# Side-chain replacements in an antibody Fv against 4a-hydroxytetrahydrobiopterin dehydratase

The starting design is an antibody Fv, with a heavy chain (HC) and a light chain (LC), modelled against 4a-hydroxytetrahydrobiopterin dehydratase from a Gammaproteobacteria bacterium. All structures and binding outcomes here are computationally predicted, not measured.

Target sequence: MGNVEQGIRERLARELPQWSLEQDHLRRHYATGGWRTSMLLANGISHLAELAWHHPDLEVSWGGVVVRLRTHSENAITDKDFELAAMIEQSATWRPAEGSSLEGAPRQGQWRYLDEA

Starting design: VH: DVQLQESGPSLVKPSQTLSLTCSVTGDSTKYYYRSWIRKFPGNRLEYMGYVMYSGLTYYNPSLKSRISITRDTSKNQYYLDLNSVTTEDTATYYCANGALDYWGQGTLVTVSA VL: DIVLTQSPATLSVTPGNSVSLSCRASQSVSDDLHWYQQKSHESPRLLIKYVSTRESGIPSRFRGRGRGTRFRLSINSVETEDFGMYFCQQYSNGLYTFGGGTKLEIK

The predicted pose of the binder on its target:
């Protein structure tokens, strides 16, 4: 394992435990309960990508969304990829804090946002 | 410098809920998640699970029916609740950062009548 | 699930001598194998990450090697501060698993 790859894996283990290094991209799979949620998630990711002006590759299907990040202009994984990955993760998996008046999305059933791991 | 400190009761009765707090200072934004680990009297370590800053959790399958890990980002505190404890849950409990590179001091919790 | 088996359970050594601790994985963990030290009344401390990379501040007498399923931690010329517990640990598929530990004690 090269020093650059080891550094990426260390940062993922520290910051983004659900993300992996795959084919020289940061990769994340969000499992959803169907097309409606997959499209909602893809639109949310699109929104963040436009605000950040850094764009992932997305694979949208009935079962979920796969996000892949790389900085093509530098032919490498850069801080931009990690920063956008963190924004996506915080948004997609966000739940209310302990004691909040917000209940958060249902964890089970047809209205759940993401499938539990 | 990152500092983690566990706090909570040192004695819990069987069938009750074990509740601990991890207070983090020195670096509240560089690490997106905190882990709980415990060490049993025979020196065996068990990874219990984590909670991300966002609220996403992961739990060791062996504990999934009894464990809850939560957080309060305004206090930079992370909480462990372990329900229905038995004497086999007697252990030293640690909180730690991401890749387990920074650990708290640990707190011994004894489960006995 | 991946099981990490450490041997020996206890290793007695005279300071100044060298030792080697073994960790075996039930299936390949590639290079995701790490070593921790825990002295009495202290928290675990990361020594070696990714098989052979020493954490900052760890003396060069600590050396790791191995690949796949078989790994070793060597300590050349053991010093009195080295006595304590040593754990191997892996991270794969979102799971952290620890070995049962090797106790390094004075002979």
């Amino acid at each position: 394992m090269g020093n650059v790859e080891q550094g990426i894996r260390e940062r993922l283990a520290r910051e983004l435990p659900q993300w992996s290094l795959e084919q020289d991209h940061l990769r994340r799979h969000y499992a959803t309960g169907g097309w409606r949620t997959s499209m909602l998630l893809a639109n949310g990711i699109s929104h963040l990508a436009e605000l950040a002006w850094h764009h992932p590759d997305l694979e949208v299907s009935w079962g979920g969304v796969v996000v892949r990040l790389r900085t093509h202009s530098e032919n490498a994984i850069t801080d931009k990829d990690f920063e956008l990955a963190a924004m996506i993760e915080q948004s997609a998996t966000w739940r209310p804090a302990e004691g909040s008046s917000l209940e958060g999305a249902p964890r089970q059933g047809q209205w759940r946002y993401l499938d539990e791991a | 410098d990152v500092q983690l400190q566990e706090s909570g009761p040192s004695l819990v009765k069987p069938s009750q809920t074990l509740s601990l707090t991890c207070s983090v200072t020195g670096d509240s934004t560089k690490y997106y998640y905190r882990s709980w680990i415990r060490k049993f009297p025979g020196n065996r370590l068990e990874y219990m699970g984590y909670v991300m800053y966002s609220g996403l959790t992961y739990y060791n399958p062996s504990l999934k029916s009894r464990i809850s890990i939560t957080r309060d980002t305004s206090k930079n505190q992370y909480y462990l609740d372990l329900n229905s404890v038995t004497t086999e849950d007697t252990a030293t409990y640690y909180c730690a950062n991401g890749a387990l590179d920074y650990w708290g001091q640990g707190t011994l919790v004894t489960v006995s009548a | 699930d991946i099981v990490l088996t450490q041997s020996p359970a206890t290793l007695s050594v005279t300071p100044g001598n060298s030792v080697s601790l073994s960790c075996r994985a039930s299936q390949s963990v590639s290079d995701d194998l790490h070593w921790y030290q825990q002295k009495s009344h202290e928290s675990p401390r990361l020594l070696i990450k990714y098989v052979s990379t020493r954490e900052s501040g760890i003396p060069s007498r600590f050396r790791g090697r191995g690949r796949g399923t078989r790994f070793r931690l060597s300590i050349n010329s053991v010093e009195t501060e080295d006595f304590g517990m040593y754990f191997c640990q892996q991270y794969s598929n979102g799971l952290y698993t620890f070995g049962g530990g090797t106790k390094l004690e004075i002979k």

Numbering runs sequentially along each chain, not by an antibody scheme. Binder residues carry HC or LC, and all others belong to the target.

The Fv sits across the target's N-terminal helix and the loop after it. LC Tyr50 lies against Met1, Gln6, Arg9 and Glu10, while LC Lys49 forms a salt bridge with Glu10. HC Tyr33 covers Ala13, Arg14 and Pro17, and HC Tyr50 hydrogen-bonds to Gln18. CDR-H2 also reaches a second helix at Glu89, Gln90 and Thr93.

## HC Y32K

HC Y32K, in CDR-H1, is favored by the calculation over the starting design. The tyrosine rests against Glu15, and the lysine keeps that contact while adding a backbone-to-backbone hydrogen bond with Arg14. A flexible, positive side chain may suit the acidic neighbor and let the loop settle, although no salt bridge appears. HC Met52 and HC Ser54 lose contacts with the second helix. This mutant becomes the best design so far.

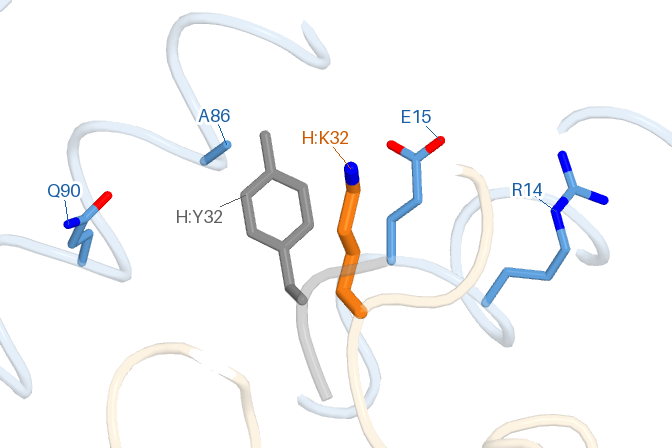
HC Y32K near target Arg14, Glu15, Ala86 and Gln90, with the old side chain gray, the new one orange and target residues blue. These views use one predicted model apiece and draw its polar contacts as dashes; only those that persist from model to model count as bonds in the text.

## LC G94S

With LC G94S, the mutant comes out behind the best design so far in the prediction. The CDR-L3 glycine only grazes Pro17 and Gln18, whereas serine hydrogen-bonds to Gln18. That gain does not explain the result; perhaps the loop needs glycine's backbone freedom. The glycine stays.

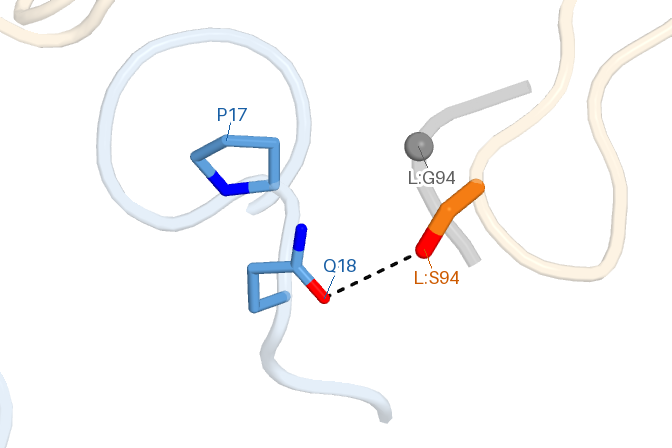
LC G94S beside target Pro17 and Gln18.

## HC S54F

HC S54F is predicted to be strongly deleterious. The CDR-H2 serine has no stable target contact at this stage, and with phenylalanine the model cannot place the Fv reliably. A large ring may not fit beside the second helix, so serine is kept.

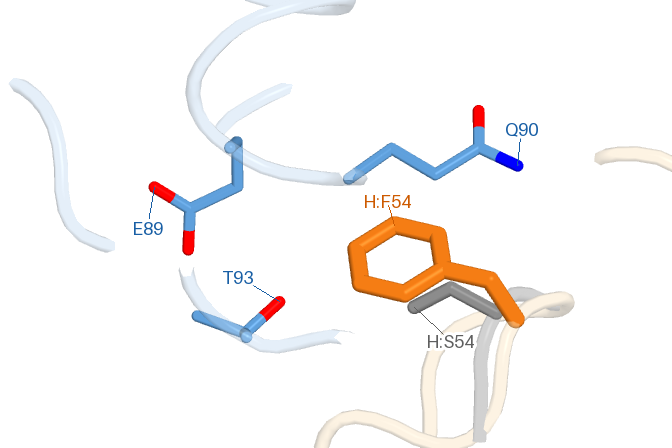
HC S54F laid onto the earlier design's pose, with target Glu89, Gln90 and Thr93.

## HC L56G

The HC L56G mutant is more likely to bind, by the model. Leucine leans on Thr93, which glycine scarcely reaches, but HC Met52 regains Glu89 and HC Ser54 regains Gln90. Removing the side chain seems to let CDR-H2 sit better against this helix. The best design so far now carries HC Y32K + HC L56G.

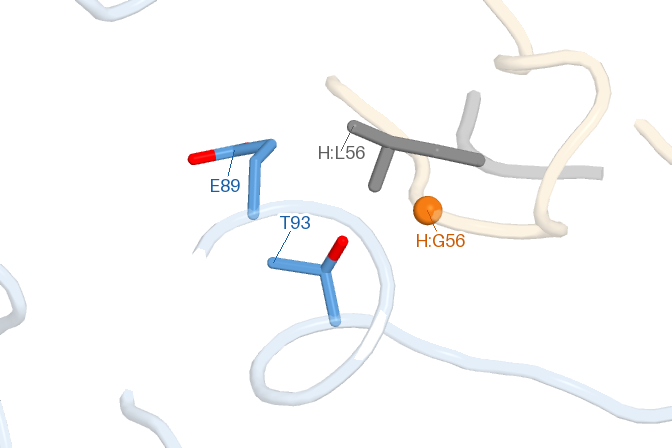
HC L56G beside target Glu89 and Thr93.

## HC K30E + HC Y58N + LC Y50L + LC T53N

Together, HC K30E + HC Y58N + LC Y50L + LC T53N are disfavored by the calculation. HC Glu30 largely gives up the lysine's contact with Arg14, and HC Asn58 the tyrosine's with Ala117. LC Leu50 keeps Gln6 and Glu10 but loses Met1 and Arg9, including a hydrogen bond to the Arg9 backbone. LC Asn53 preserves the threonine's bond to Gln6, and HC Thr70 gains one to Glu98. Thinner coverage of the helix is a plausible cost, but no single replacement can be blamed. None is kept.

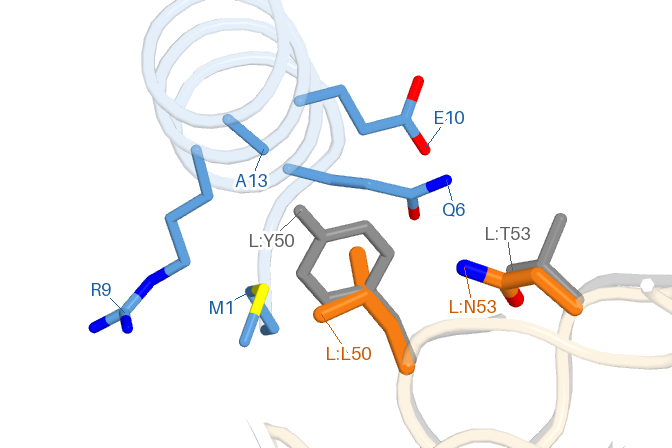
LC Y50L + LC T53N with target Met1, Gln6, Arg9, Glu10 and Ala13.

## HC S54I

HC S54I comes out behind in the prediction. Isoleucine touches Gln90 just as serine does, while HC Met52 loses Glu89. As with phenylalanine, added hydrophobic bulk seems to fit poorly against this polar surface. Serine stays.

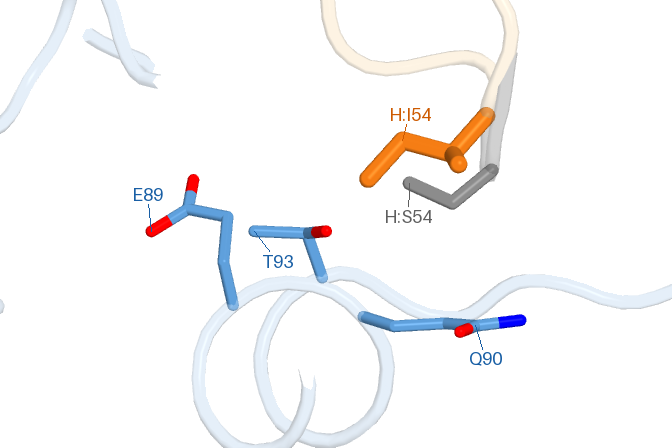
HC S54I beside target Glu89, Gln90 and Thr93.

## HC K32Y

Restoring the original tyrosine with HC K32Y is strongly disfavored by the calculation. The backbone bond to Arg14 and the Glu15 contact both go. HC Lys30 and HC Tyr31 also leave Arg14, and LC Asp32 loses a salt bridge with Arg9. New contacts from HC Tyr31 to Ala86 and HC Ser54 to Thr93 evidently do not compensate. The lysine, which appears to help seat the whole loop, remains.

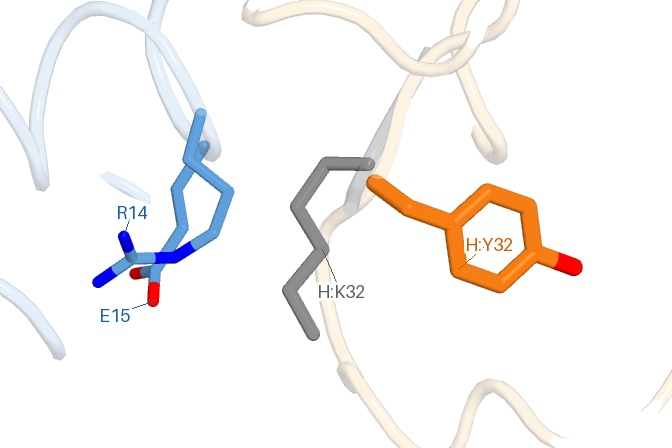
HC K32Y beside target Arg14 and Glu15.

## HC K30G

HC K30G is predicted to be neutral. The lysine lies against Arg14, a contact glycine mostly loses, and HC Lys64 gains a hydrogen bond to the Ala117 backbone. Contact between two positive side chains may be worth little. The replacement is not carried forward.

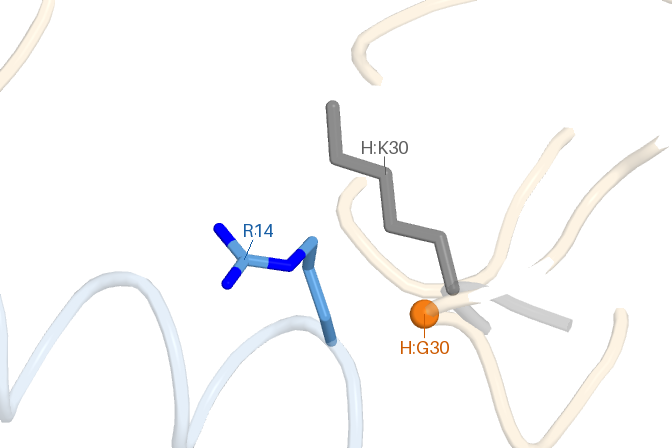
HC K30G beside target Arg14.

## HC Y58N

On its own, HC Y58N comes out about level with the best design so far in the prediction. Asparagine trades the tyrosine's contact with Ala117 for one with Gln18, and HC Thr70 bonds to Glu98. The ring looks dispensable, which suggests that the earlier combined mutant suffered from its other replacements. Tyrosine stays for now.

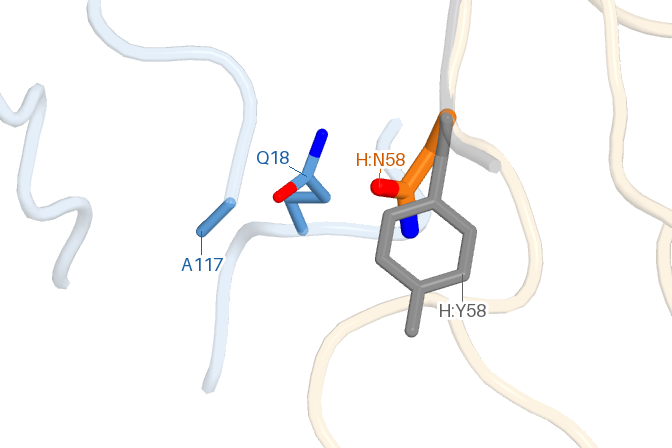
HC Y58N with target Gln18 and Ala117.

## HC Y33V

By the model, HC Y33V makes the Fv less likely to bind. Tyrosine spans Ala13, Arg14 and Pro17 and hydrogen-bonds to the Ala13 backbone, but the short valine reaches only Pro17. HC Lys30, HC Tyr31 and HC Lys32 all lose Arg14, although HC Thr70 gains a bond to Glu98. The tyrosine probably anchors CDR-H1 at the end of the helix, and it is retained.

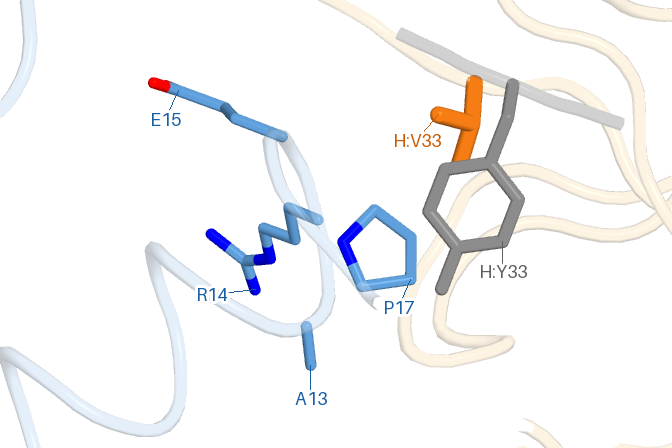
HC Y33V with target Ala13, Arg14, Glu15 and Pro17.

## LC T53S

For LC T53S, in CDR-L2, the predicted effect is neutral. Both residues hydrogen-bond to Gln6, so threonine's extra methyl group seems to add little. The best design so far is unchanged.

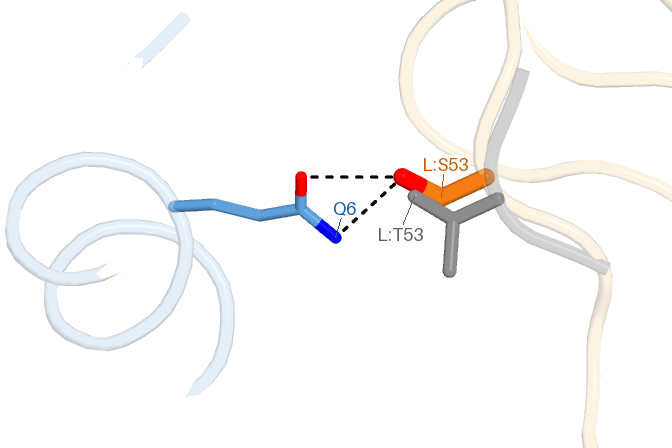
LC T53S beside target Gln6.

## HC Y33M + HC G55R + LC G94L + LC Y96L

The mutant HC Y33M + HC G55R + LC G94L + LC Y96L falls far behind in the prediction, and its placement on the target is uncertain. It removes the HC Tyr33 ring and hydroxyl, along with the LC Tyr96 ring that brushes Ala13. It also puts large side chains where HC Gly55 skirts Thr93 and Arg95 and where LC Gly94 skirts Pro17 and Gln18. Lost anchoring, crowding and charge repulsion could all contribute. The set is dropped.

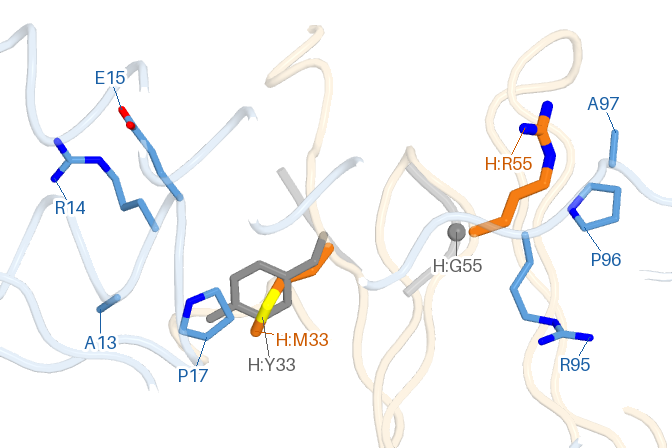
HC Y33M + HC G55R with target Ala13, Arg14, Glu15, Pro17, Arg95, Pro96 and Ala97.

## HC Y53K + HC Y58L + HC Y59W + LC N93L

HC Y53K + HC Y58L + HC Y59W + LC N93L is predicted to be beneficial. HC Leu58 meets Gln18 where the tyrosine met Ala117, and LC Leu93 also rests on Gln18, which the asparagine hardly reached. HC Trp59 lies against Arg107, whereas the tyrosine only brushed Ala117. HC position 53 has no lasting target contact with either residue. Elsewhere, HC Lys64 bonds to the Ala117 backbone and LC Tyr91 gains Ala13.

Leucines can cover the aliphatic part of a glutamine, and tryptophan offers arginine a broad face, but the credit cannot be divided among the replacements. All four enter the best design so far.

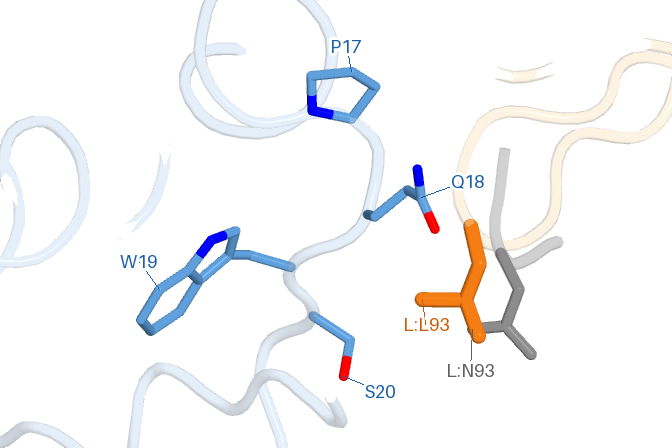
LC N93L with target Pro17, Gln18, Trp19 and Ser20.

## HC K32N + HC M52D + HC G56Y + HC W59Y

HC K32N + HC M52D + HC G56Y + HC W59Y is heavily disfavored by the calculation, which finds no dependable arrangement for the complex. The replaced residues all touch the target: HC Lys32 at Arg14 and Glu15, HC Met52 at Glu89, HC Trp59 at Arg107, and HC Gly56 through what is now a backbone hydrogen bond with Thr93. Aspartate may repel Glu89 and tyrosine may crowd Thr93, though neither effect is isolated. Nothing is carried forward.

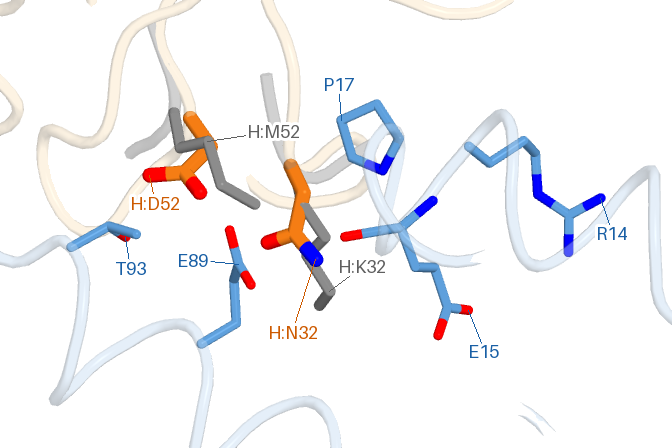
HC K32N + HC M52D laid onto the earlier design's pose, with target Arg14, Glu15, Pro17, Glu89 and Thr93.

## LC Y50D

The LC Y50D mutant is much less likely to bind, by the model, and cannot be positioned with confidence. The CDR-L2 tyrosine covers Met1, Gln6, Arg9 and Glu10 and hydrogen-bonds to the backbone of the last two. Aspartate is probably too short to do this, and it would bring negative charge near Glu10. Tyrosine stays.

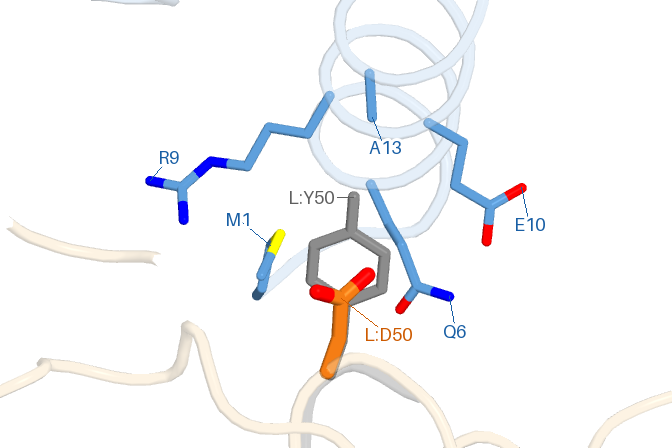
LC Y50D laid onto the earlier design's pose, with target Met1, Gln6, Arg9, Glu10 and Ala13.

## HC K30N + LC D31E + LC Y50Q + LC G94K

In the prediction, HC K30N + LC D31E + LC Y50Q + LC G94K comes out far behind, with no trustworthy binding geometry. Besides removing the LC Tyr50 ring, it alters HC Lys30 beside Arg14, LC Asp31 against Met1, and LC Gly94, whose backbone now bonds with Pro17. The single mutants make LC positions 50 and 94 the likelier causes, without settling the matter. The set is discarded.

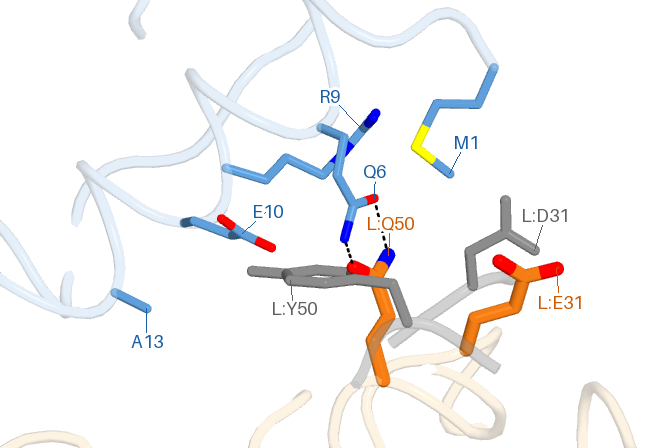
LC Y50Q + LC D31E with target Met1, Gln6, Arg9, Glu10 and Ala13.

## LC Y50S

LC Y50S is predicted to be deleterious. Serine gives up the tyrosine's broad coverage and hydrogen bonds for a glancing touch on Gln6, and LC Asp31 loses Met1. A hydroxyl without the ring's reach seems insufficient. The penalty is smaller than with aspartate, consistent with an added cost for negative charge. Tyrosine is again retained.

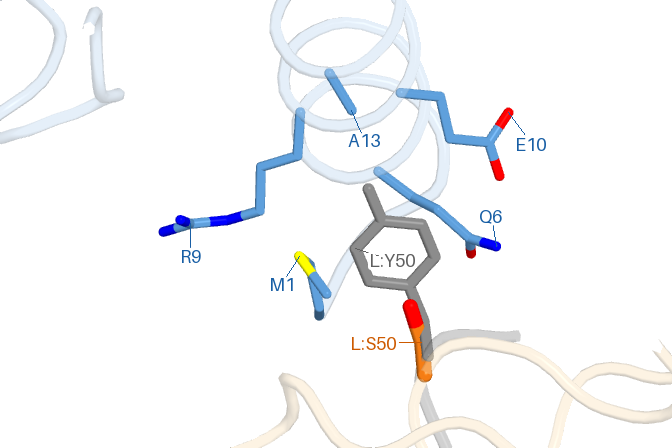
LC Y50S with target Met1, Gln6, Arg9, Glu10 and Ala13.

## HC G56N

The calculation disfavors HC G56N. Asparagine hydrogen-bonds to Glu89 and touches Thr93, but glycine's backbone bond with Thr93 disappears. HC Met52 shifts from Glu89 to Pro17, HC Leu58 loses Gln18 and HC Trp59 loses Arg107. As with leucine, a side chain here appears to displace CDR-H2, so glycine is kept.

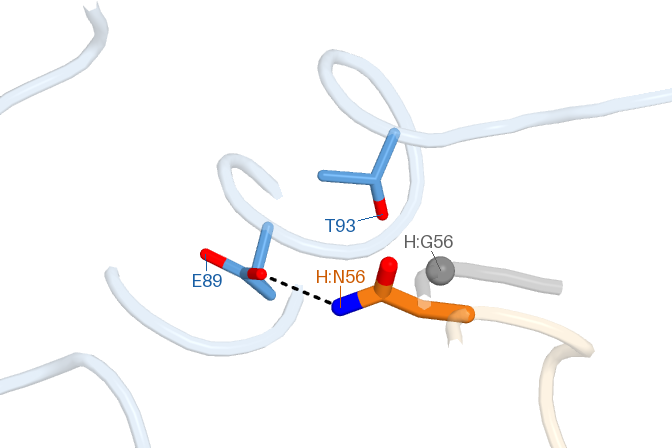
HC G56N beside target Glu89 and Thr93.

## The final design

The best design overall carries HC Y32K + HC Y53K + HC L56G + HC Y58L + HC Y59W + LC N93L. It comes out far ahead of the starting design in the prediction, and its interface is modelled with confidence.

Final design: VH: DVQLQESGPSLVKPSQTLSLTCSVTGDSTKYKYRSWIRKFPGNRLEYMGYVMKSGGTLWNPSLKSRISITRDTSKNQYYLDLNSVTTEDTATYYCANGALDYWGQGTLVTVSA VL: DIVLTQSPATLSVTPGNSVSLSCRASQSVSDDLHWYQQKSHESPRLLIKYVSTRESGIPSRFRGRGRGTRFRLSINSVETEDFGMYFCQQYSLGLYTFGGGTKLEIK

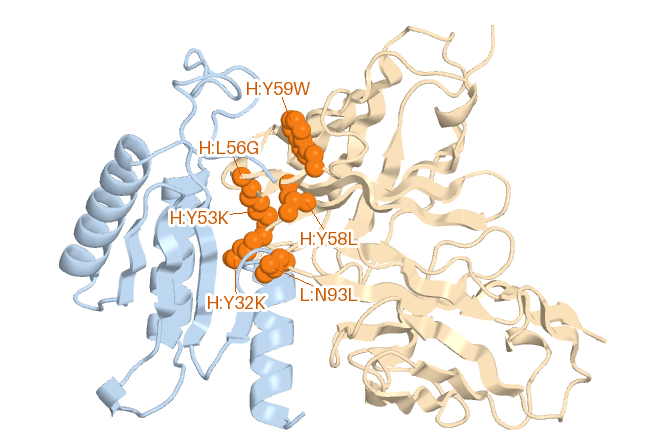
The whole final complex, with the target pale blue, the binder pale orange and side chains that differ from the start as orange spheres.

## What this target wants from a binder

Along the target's N-terminal helix, the predictions favor tyrosine at LC 50 and HC 33, where each combines broad coverage with hydrogen bonding to the target backbone. They also favor lysine over tyrosine at HC 32, beside Arg14 and Glu15. Salt bridges from LC Asp32 to Arg9 and LC Lys49 to Glu10 support this face in the model, though neither binder residue is varied.

Against the second helix, the predictions favor small residues: serine at HC 54 and glycine at HC 56. Glycine is also preferred at LC 94, beside Pro17. Leucines at HC 58 and LC 93 around Gln18, with tryptophan at HC 59 against Arg107, are favored as part of a set that includes HC Lys53. There is some latitude at HC 30, HC 58 and LC 53, which accept glycine, asparagine and serine respectively.

The calculations argue against shrinking either anchoring tyrosine, placing an acid at LC 50 near Glu10, or enlarging the small loop residues, even when the larger side chain makes a new hydrogen bond.